# Side-chain replacements in a nanobody against a Flavobacterium sorting domain

The starting design is a 126-residue nanobody that lies across the strands and a neighbouring loop of its target, a secretion system C-terminal sorting domain-containing protein from Flavobacterium.

Target sequence: MKNFYATLLLLLITCSFSLAQTKISFHKKGDNTAPADSDPLNLKYYPNPVKDVFYISFDKEITTIAVINFLGQTVIEKSIHSVQGSVDMSALAPGVYFIKVTTPSLSKTLKIIKE

Starting nanobody: QVQLQESGGGLVQAGGSLRLSCAASGSLDDNSTMGWYRQAPGKEREFVAGISDLGFKYYADSVKGRFTISRDNAKNTVYLQMNSLKPEDTAVYYCAVLNIYIDSGEDSTIRFYYYWGQGTQVTVSS

Predicted structure:
Amino acid sequence: MKNFYATLLLLLITCSFSLAQTKISFHKKGDNTAPADSDPLNLKYYPNPVKDVFYISFDKEITTIAVINFLGQTVIEKSIHSVQGSVDMSALAPGVYFIKVTTPSLSKTLKIIKE
Amino acid sequence: QVQLQESGGGLVQAGGSLRLSCAASGSLDDNSTMGWYRQAPGKEREFVAGISDLGFKYYADSVKGRFTISRDNAKNTVYLQMNSLKPEDTAVYYCAVLNIYIDSGEDSTIRFYYYWGQGTQVTVSS
Repeated sequence: MKNFYATLLLLLITCSFSLAQTKISFHKKGDNTAPADSDPLNLKYYPNPVKDVFYISFDKEITTIAVINFLGQTVIEKSIHSVQGSVDMSALAPGVYFIKVTTPSLSKTLKIIKE
Repeated sequence: QVQLQESGGGLVQAGGSLRLSCAASGSLDDNSTMGWYRQAPGKEREFVAGISDLGFKYYADSVKGRFTISRDNAKNTVYLQMNSLKPEDTAVYYCAVLNIYIDSGEDSTIRFYYYWGQGTQVTVSS
């Protein structure tokens, strides 16, 4: 019985975030310097890759933008309260970042590359 | 579920080198980051090095220029080449995988899942 509880404990450590969340879908490439029409919600963002400033616009008000690094840490969080916003990423190290865009009704996560 | 097996730890003189390996089995995500953390006695576990699915490499300041991370995607294996070792590098080194999930659809929440190896001891004598 001890081995059975140890096995159950390991399953609980996986946090039971349902394995039904196995499907990941995101828009991988906006390799354009101009606004890209890459999201069915008319969310536009550029550039990707970004060197200095990342721009975003939406048909609805954006509440906040958060920049999340490859370790899951939020490194920039900015209140916008507008249909347009920007984030100065010039001080960030090159690499993969995730941009969480929050509106009153939903949030959207983008994967971008910082040069 | 991801299972991790480390190897390559041991005792080495200061200035020496070691190469750590970590093989991953199970479901790695397309967005997975593989890497290494370490924990010295009486200290918190700290980040050492990471490598993204796209090959971007990340290093803690204390190891930049001395350690090199690499990844063999065909073997689901991450390596840490540790050169110019110092006594302060003495620690248990843990392999880690960070699976990153972004939910599909209109509302795309990001979720992070960490998986850890059992650790391998690295001891650097002065």

Numbering runs sequentially along each chain, without an antibody scheme. All structures and binding effects here are computed predictions, and none is a laboratory measurement.

The binder's Thr33, Phe47, Tyr58 and Leu98 gather around the target's Phe70–Leu71 loop. In CDR2, Leu54 and Phe56 cover target Val96, and Asp53 forms a salt bridge with target Lys111. CDR3 lays three isoleucines against target Phe98 and hydrogen-bonds along the strand containing target Ser107 and Thr109.

Each variant is compared with its parent, the best design up to that point.

## S108E

In our computational screen, S108E is predicted to leave binding about unchanged. Like the serine, this CDR3 glutamate hydrogen-bonds to the target strand through its backbone, and it adds salt bridges to target Lys28 and Lys108. However, the pose shifts and packing on target Leu41 and Leu106 disappears, possibly cancelling the gain. The parent stays.

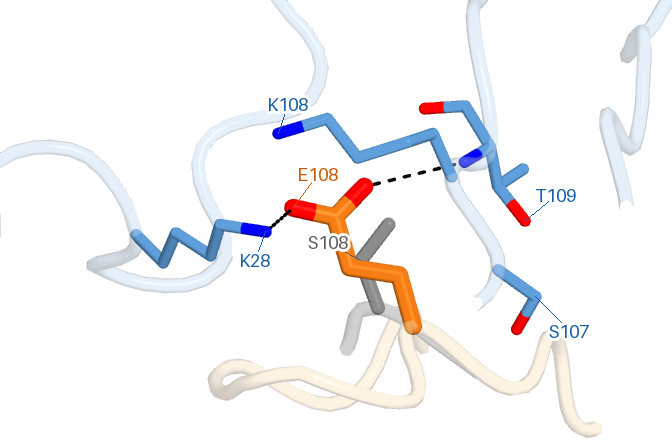
S108E near target Lys28, Ser107, Lys108 and Thr109, with the old side chain gray, the new one orange and target residues blue. Here and below, any dashes link polar atoms that lie close in one sampled model; only those that persist from model to model count as bonds in the text.

## D29S and S108E

Assessed with D29S and S108E together, the binder is predicted to far outperform the parent. Glu108 again pairs with target Lys108 in a shifted pose. Since S108E alone changes little, D29S appears to make the difference, at least alongside it. The contacts do not explain why: neither aspartate nor serine at this CDR1 position steadily touches the target. Both replacements carry forward.

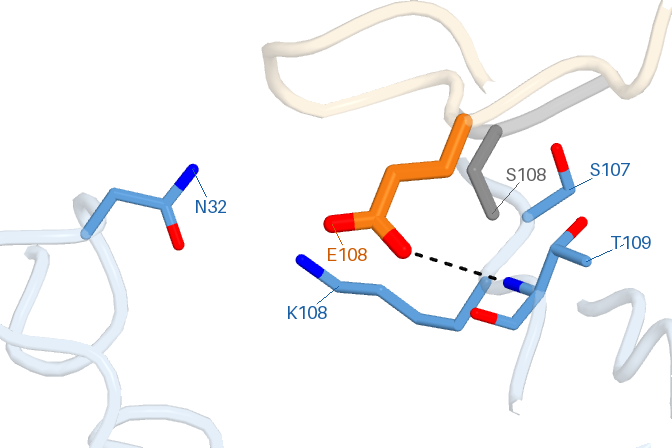
S108E with target Asn32, Ser107, Lys108 and Thr109, the old binder overlaid on the new pose.

## S52V and D107H

Carrying S52V and D107H, the nanobody is predicted to be a much weaker binder than the parent. In CDR2, Val52 packs against target Phe70, where serine only grazed target Val96. In CDR3, His107 trades aspartate's hydrogen bond to the target Ser107 backbone for one to Ser105, and touches target Leu106. That trade may disturb the strand pairing, though either replacement could be responsible. Neither is kept.

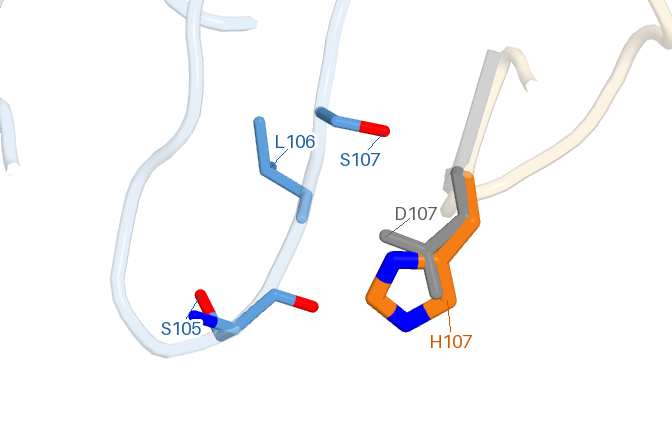
D107H with target Ser105, Leu106 and Ser107, the old binder overlaid on the new pose.

## L98F and I110T

For predicted binding, the CDR3 pair L98F and I110T is strongly detrimental. Phe98 spreads from the leucine's contact, target Leu71, onto Phe70 and Gly72. Thr110 gains a hydrogen bond to target Thr109 but gives up target Phe98, as does binder Ile102. Crowding at the loop and loss of hydrophobic cover are both plausible causes. The parent stays.

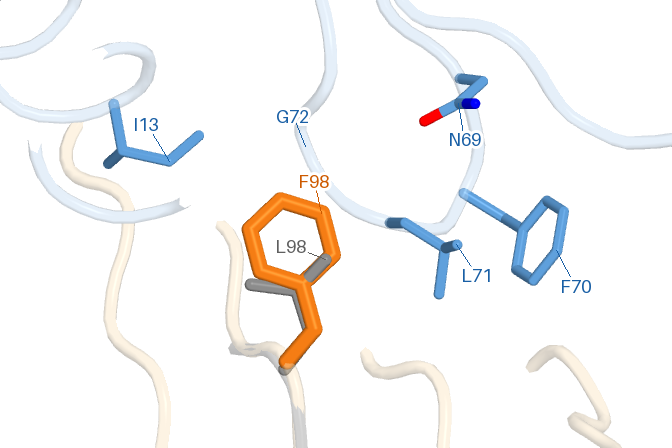
L98F with target Ile13, Asn69, Phe70, Leu71 and Gly72, the old binder overlaid on the new pose.

## L98Y and F112R

If L98Y and F112R are tested together, they are expected to come out far behind the parent. Tyr98 still rests on target Leu71. Arg112 hydrogen-bonds to the target Gly72 backbone but loses the phenylalanine's packing on target Ile68, and binder Thr33 loses its bond to the target Phe70 backbone. Nonpolar packing may matter more here than the new bond, although the two effects cannot be separated. Both are dropped.

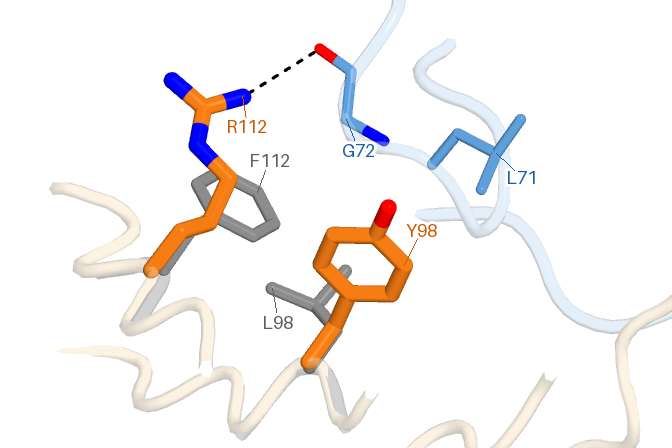
L98Y and F112R with target Leu71 and Gly72, the old binder overlaid on the new pose.

## N31M and D107L

The screen predicts that N31M with D107L greatly weakens binding. In CDR1, Met31 keeps touching target Phe98 but cannot replace asparagine's hydrogen bond to target Lys111. Leu107 packs on target Leu106 instead of bonding to the Ser107 backbone, and binder Glu108 loses a bond to target Thr109. Both sites exchange polar bonds for grease, which may be the problem. The parent stays.

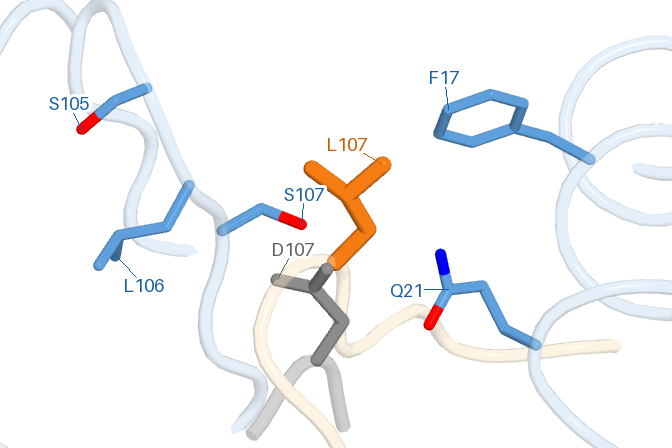
D107L with target Phe17, Gln21, Ser105, Leu106 and Ser107, the old binder overlaid on the new pose.

## K57A and T109D

With K57A and T109D, the binder is predicted to outperform the parent. CDR2's Lys57 had no steady contact, and alanine just brushes target Phe70. CDR3's Asp109 turns a slight touch on target Ser107 into a hydrogen bond. As the pose shifts, binder Ser52 and Phe56 gain target Phe70, while Phe47 loses it and Tyr58 loses target Gly95 and Val96. Both replacements lower the net charge, which may suit this lysine-rich surface, but neither earns sole credit. Both carry forward.

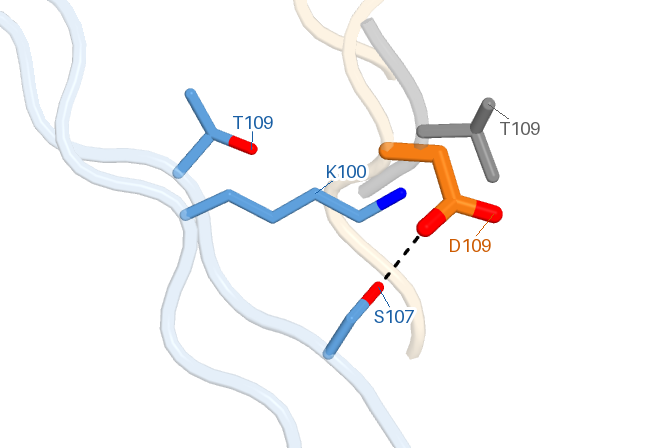
T109D with target Lys100, Ser107 and Thr109.

## F56M and G105Y

Carrying F56M and G105Y, the nanobody probably binds far more weakly than the parent, according to the prediction. Binder Phe56 spanned target Phe70, Pro94, Gly95, Val96 and Ile113, whereas methionine retains only Gly95. CDR3's Tyr105 merely swaps glycine's glancing contact with target Lys108 for one with Phe26. Losing the broad ring is a likely cost, though replacing a flexible glycine could also hurt. Neither is kept.

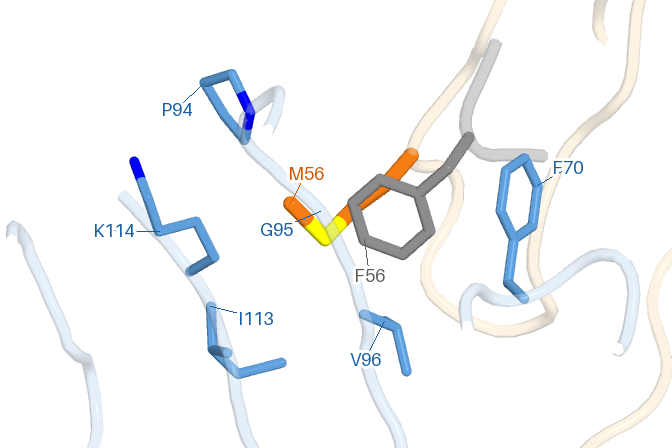
F56M with target Phe70, Pro94, Gly95, Val96, Ile113 and Lys114.

## Y58M

For predicted binding, Y58M is beneficial. In this parent, CDR2's Tyr58 has already lost its hydrogen bond to target Val96 and packs only on target Leu71. Methionine reaches both Leu71 and Phe70 in an adjusted pose, suggesting that a flexible nonpolar chain fits this loop better. This variant becomes the parent.

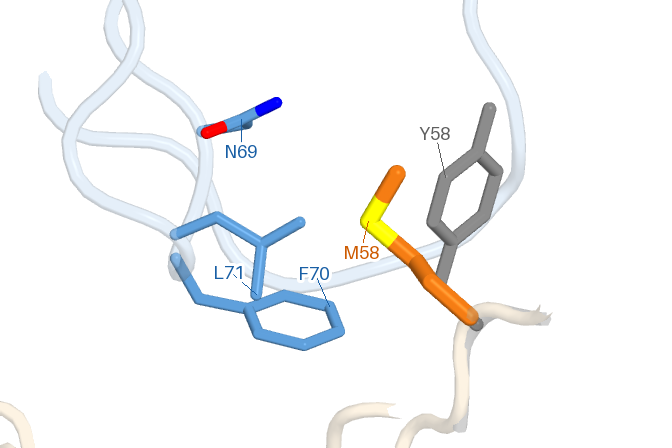
Y58M with target Asn69, Phe70 and Leu71, the old binder overlaid on the new pose.

## D109E

If D109E is tested, it is expected to finish about level with the parent. Binder Asp109 now makes a salt bridge with target Lys100 as well as its hydrogen bond to target Ser107. Glutamate preserves both, so the carboxylate seems to matter more than chain length. Aspartate stays.

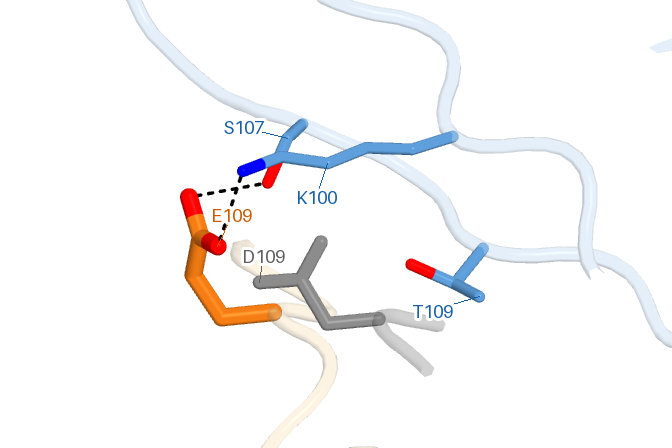
D109E with target Lys100, Ser107 and Thr109.

## I102H

In the screen, I102H is predicted to weaken binding. Histidine touches target Phe98 and Thr109 just as isoleucine does, but the pose moves. Binder Asp107 loses its hold on target Leu106 and Ser107, and binder Glu108 loses its backbone bond to Ser107. The polar ring may seat CDR3 less well. Isoleucine stays.

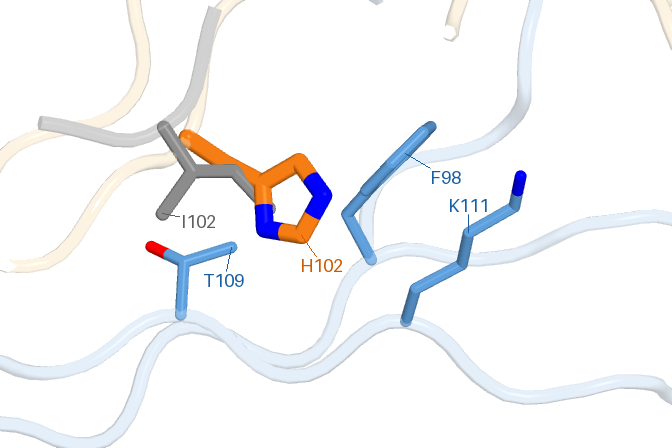
I102H with target Phe98, Thr109 and Lys111.

## G50D and D109K

Assessed with G50D and D109K, the binder is predicted to fall far short of the parent. The variant has no reliable placement on the target, so any explanation rests on the parent's structure. Asp50 would add bulk and charge where CDR2's glycine skims target Phe70 and Leu71. Lys109 would replace a salt bridge to target Lys100 with repulsion. Either could be damaging, and both are dropped.

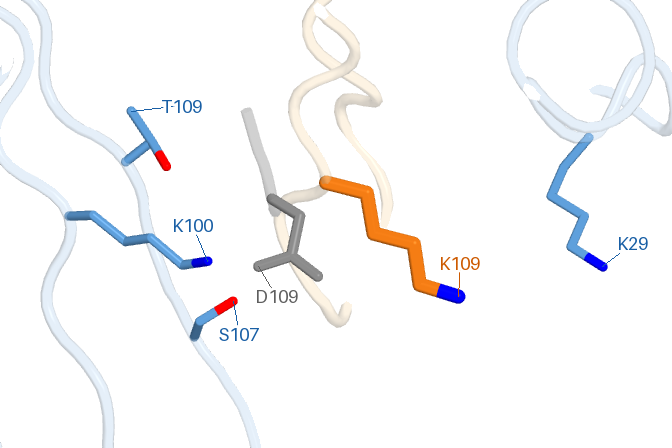
D109K with target Lys29, Lys100, Ser107 and Thr109, the variant overlaid on the parent's pose.

## S104Y and Y113N

Carrying S104Y and Y113N, the nanobody is predicted to be a weaker binder than the parent. Neither CDR3 position had a steady target contact. Tyr104 gains one with target Asn32, Asn113 makes none, and the pose shifts. These contacts leave the decline unexplained, and the parent stays.

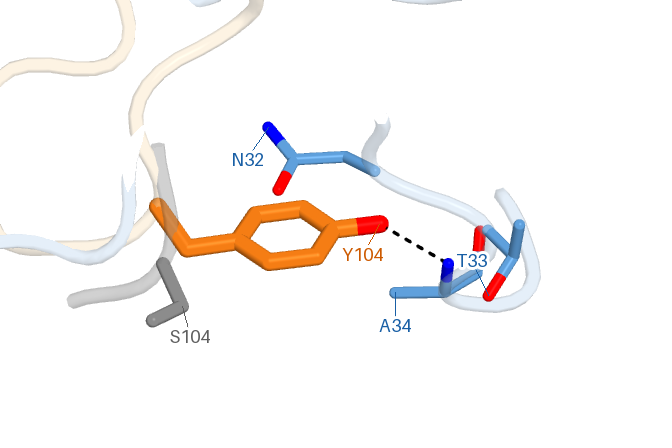
S104Y with target Asn32, Thr33 and Ala34.

## L98R

For predicted binding, L98R is strongly detrimental. Arginine keeps the packing on target Leu71 and adds a hydrogen bond to its backbone, but binder Ile100 loses target Phe70. Together with the phenylalanine and tyrosine variants, this suggests the site dislikes anything larger than leucine, and a partly buried charge may add to the cost. Leucine stays.

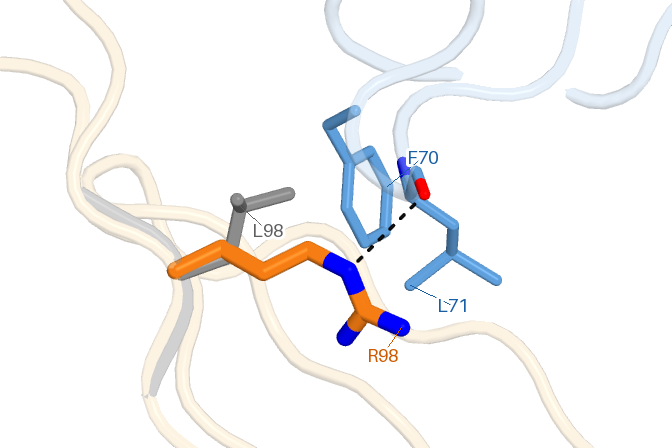
L98R with target Phe70 and Leu71, the old binder overlaid on the new pose.

## Y114H

If Y114H is tested, it is expected to come out roughly even with the parent. This CDR3 tyrosine now only skims target Leu71 and Gly72, and histidine makes no steady contact, so there seems little to lose. Tyrosine stays.

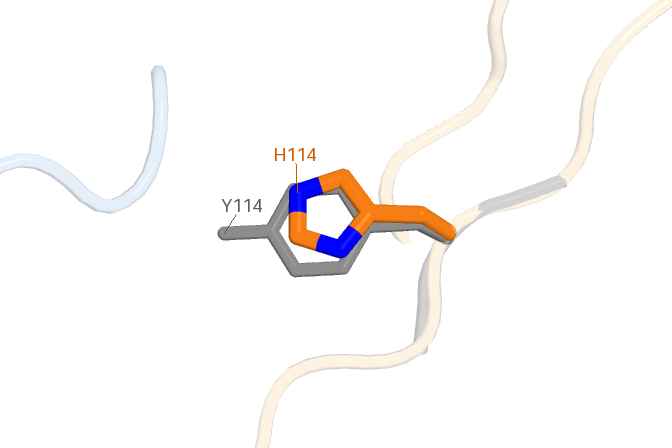
Y114H with the old binder overlaid on the new pose and no target residue close enough to draw.

## The resulting design

The best design carries D29S, K57A, Y58M, S108E and T109D. It is predicted to bind far better than the start, with a confidently modelled interface.

Final nanobody: QVQLQESGGGLVQAGGSLRLSCAASGSLSDNSTMGWYRQAPGKEREFVAGISDLGFAMYADSVKGRFTISRDNAKNTVYLQMNSLKPEDTAVYYCAVLNIYIDSGEDEDIRFYYYWGQGTQVTVSS

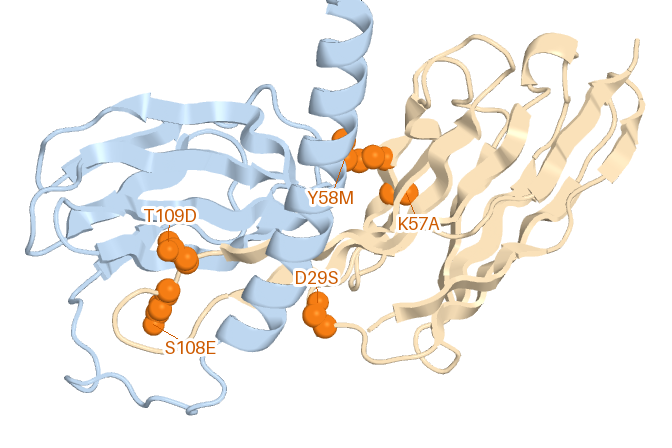
The final complex, with the target pale blue, the binder pale orange and side chains that differ from the start as orange spheres.

## What this target wants

The predictions favor nonpolar cover over the target's hydrophobic surface. That means binder Met58 and Leu98 at the Phe70–Leu71 loop, and binder Phe56 across the patch around Val96. Binder isoleucines 100, 102 and 110 cover target Phe98, and binder Phe112 covers target Ile68.

Around this core, they favor polar partners: binder Asn31 and Asp53 for target Lys111, binder Asp107 for the target Ser107 backbone, and either acid at binder position 109 for target Lys100. Binder Glu108 meets target Lys108, but shows a predicted gain only together with D29S.

They disfavor larger residues at binder position 98 and histidine at 102. Less certainly, since these come from paired replacements, they argue against losing the rings at binder positions 56 and 112, replacing Asp107, or introducing Asp50 or Lys109. An added contact is a poor guide by itself, as several variants gain one and are still predicted to bind worse.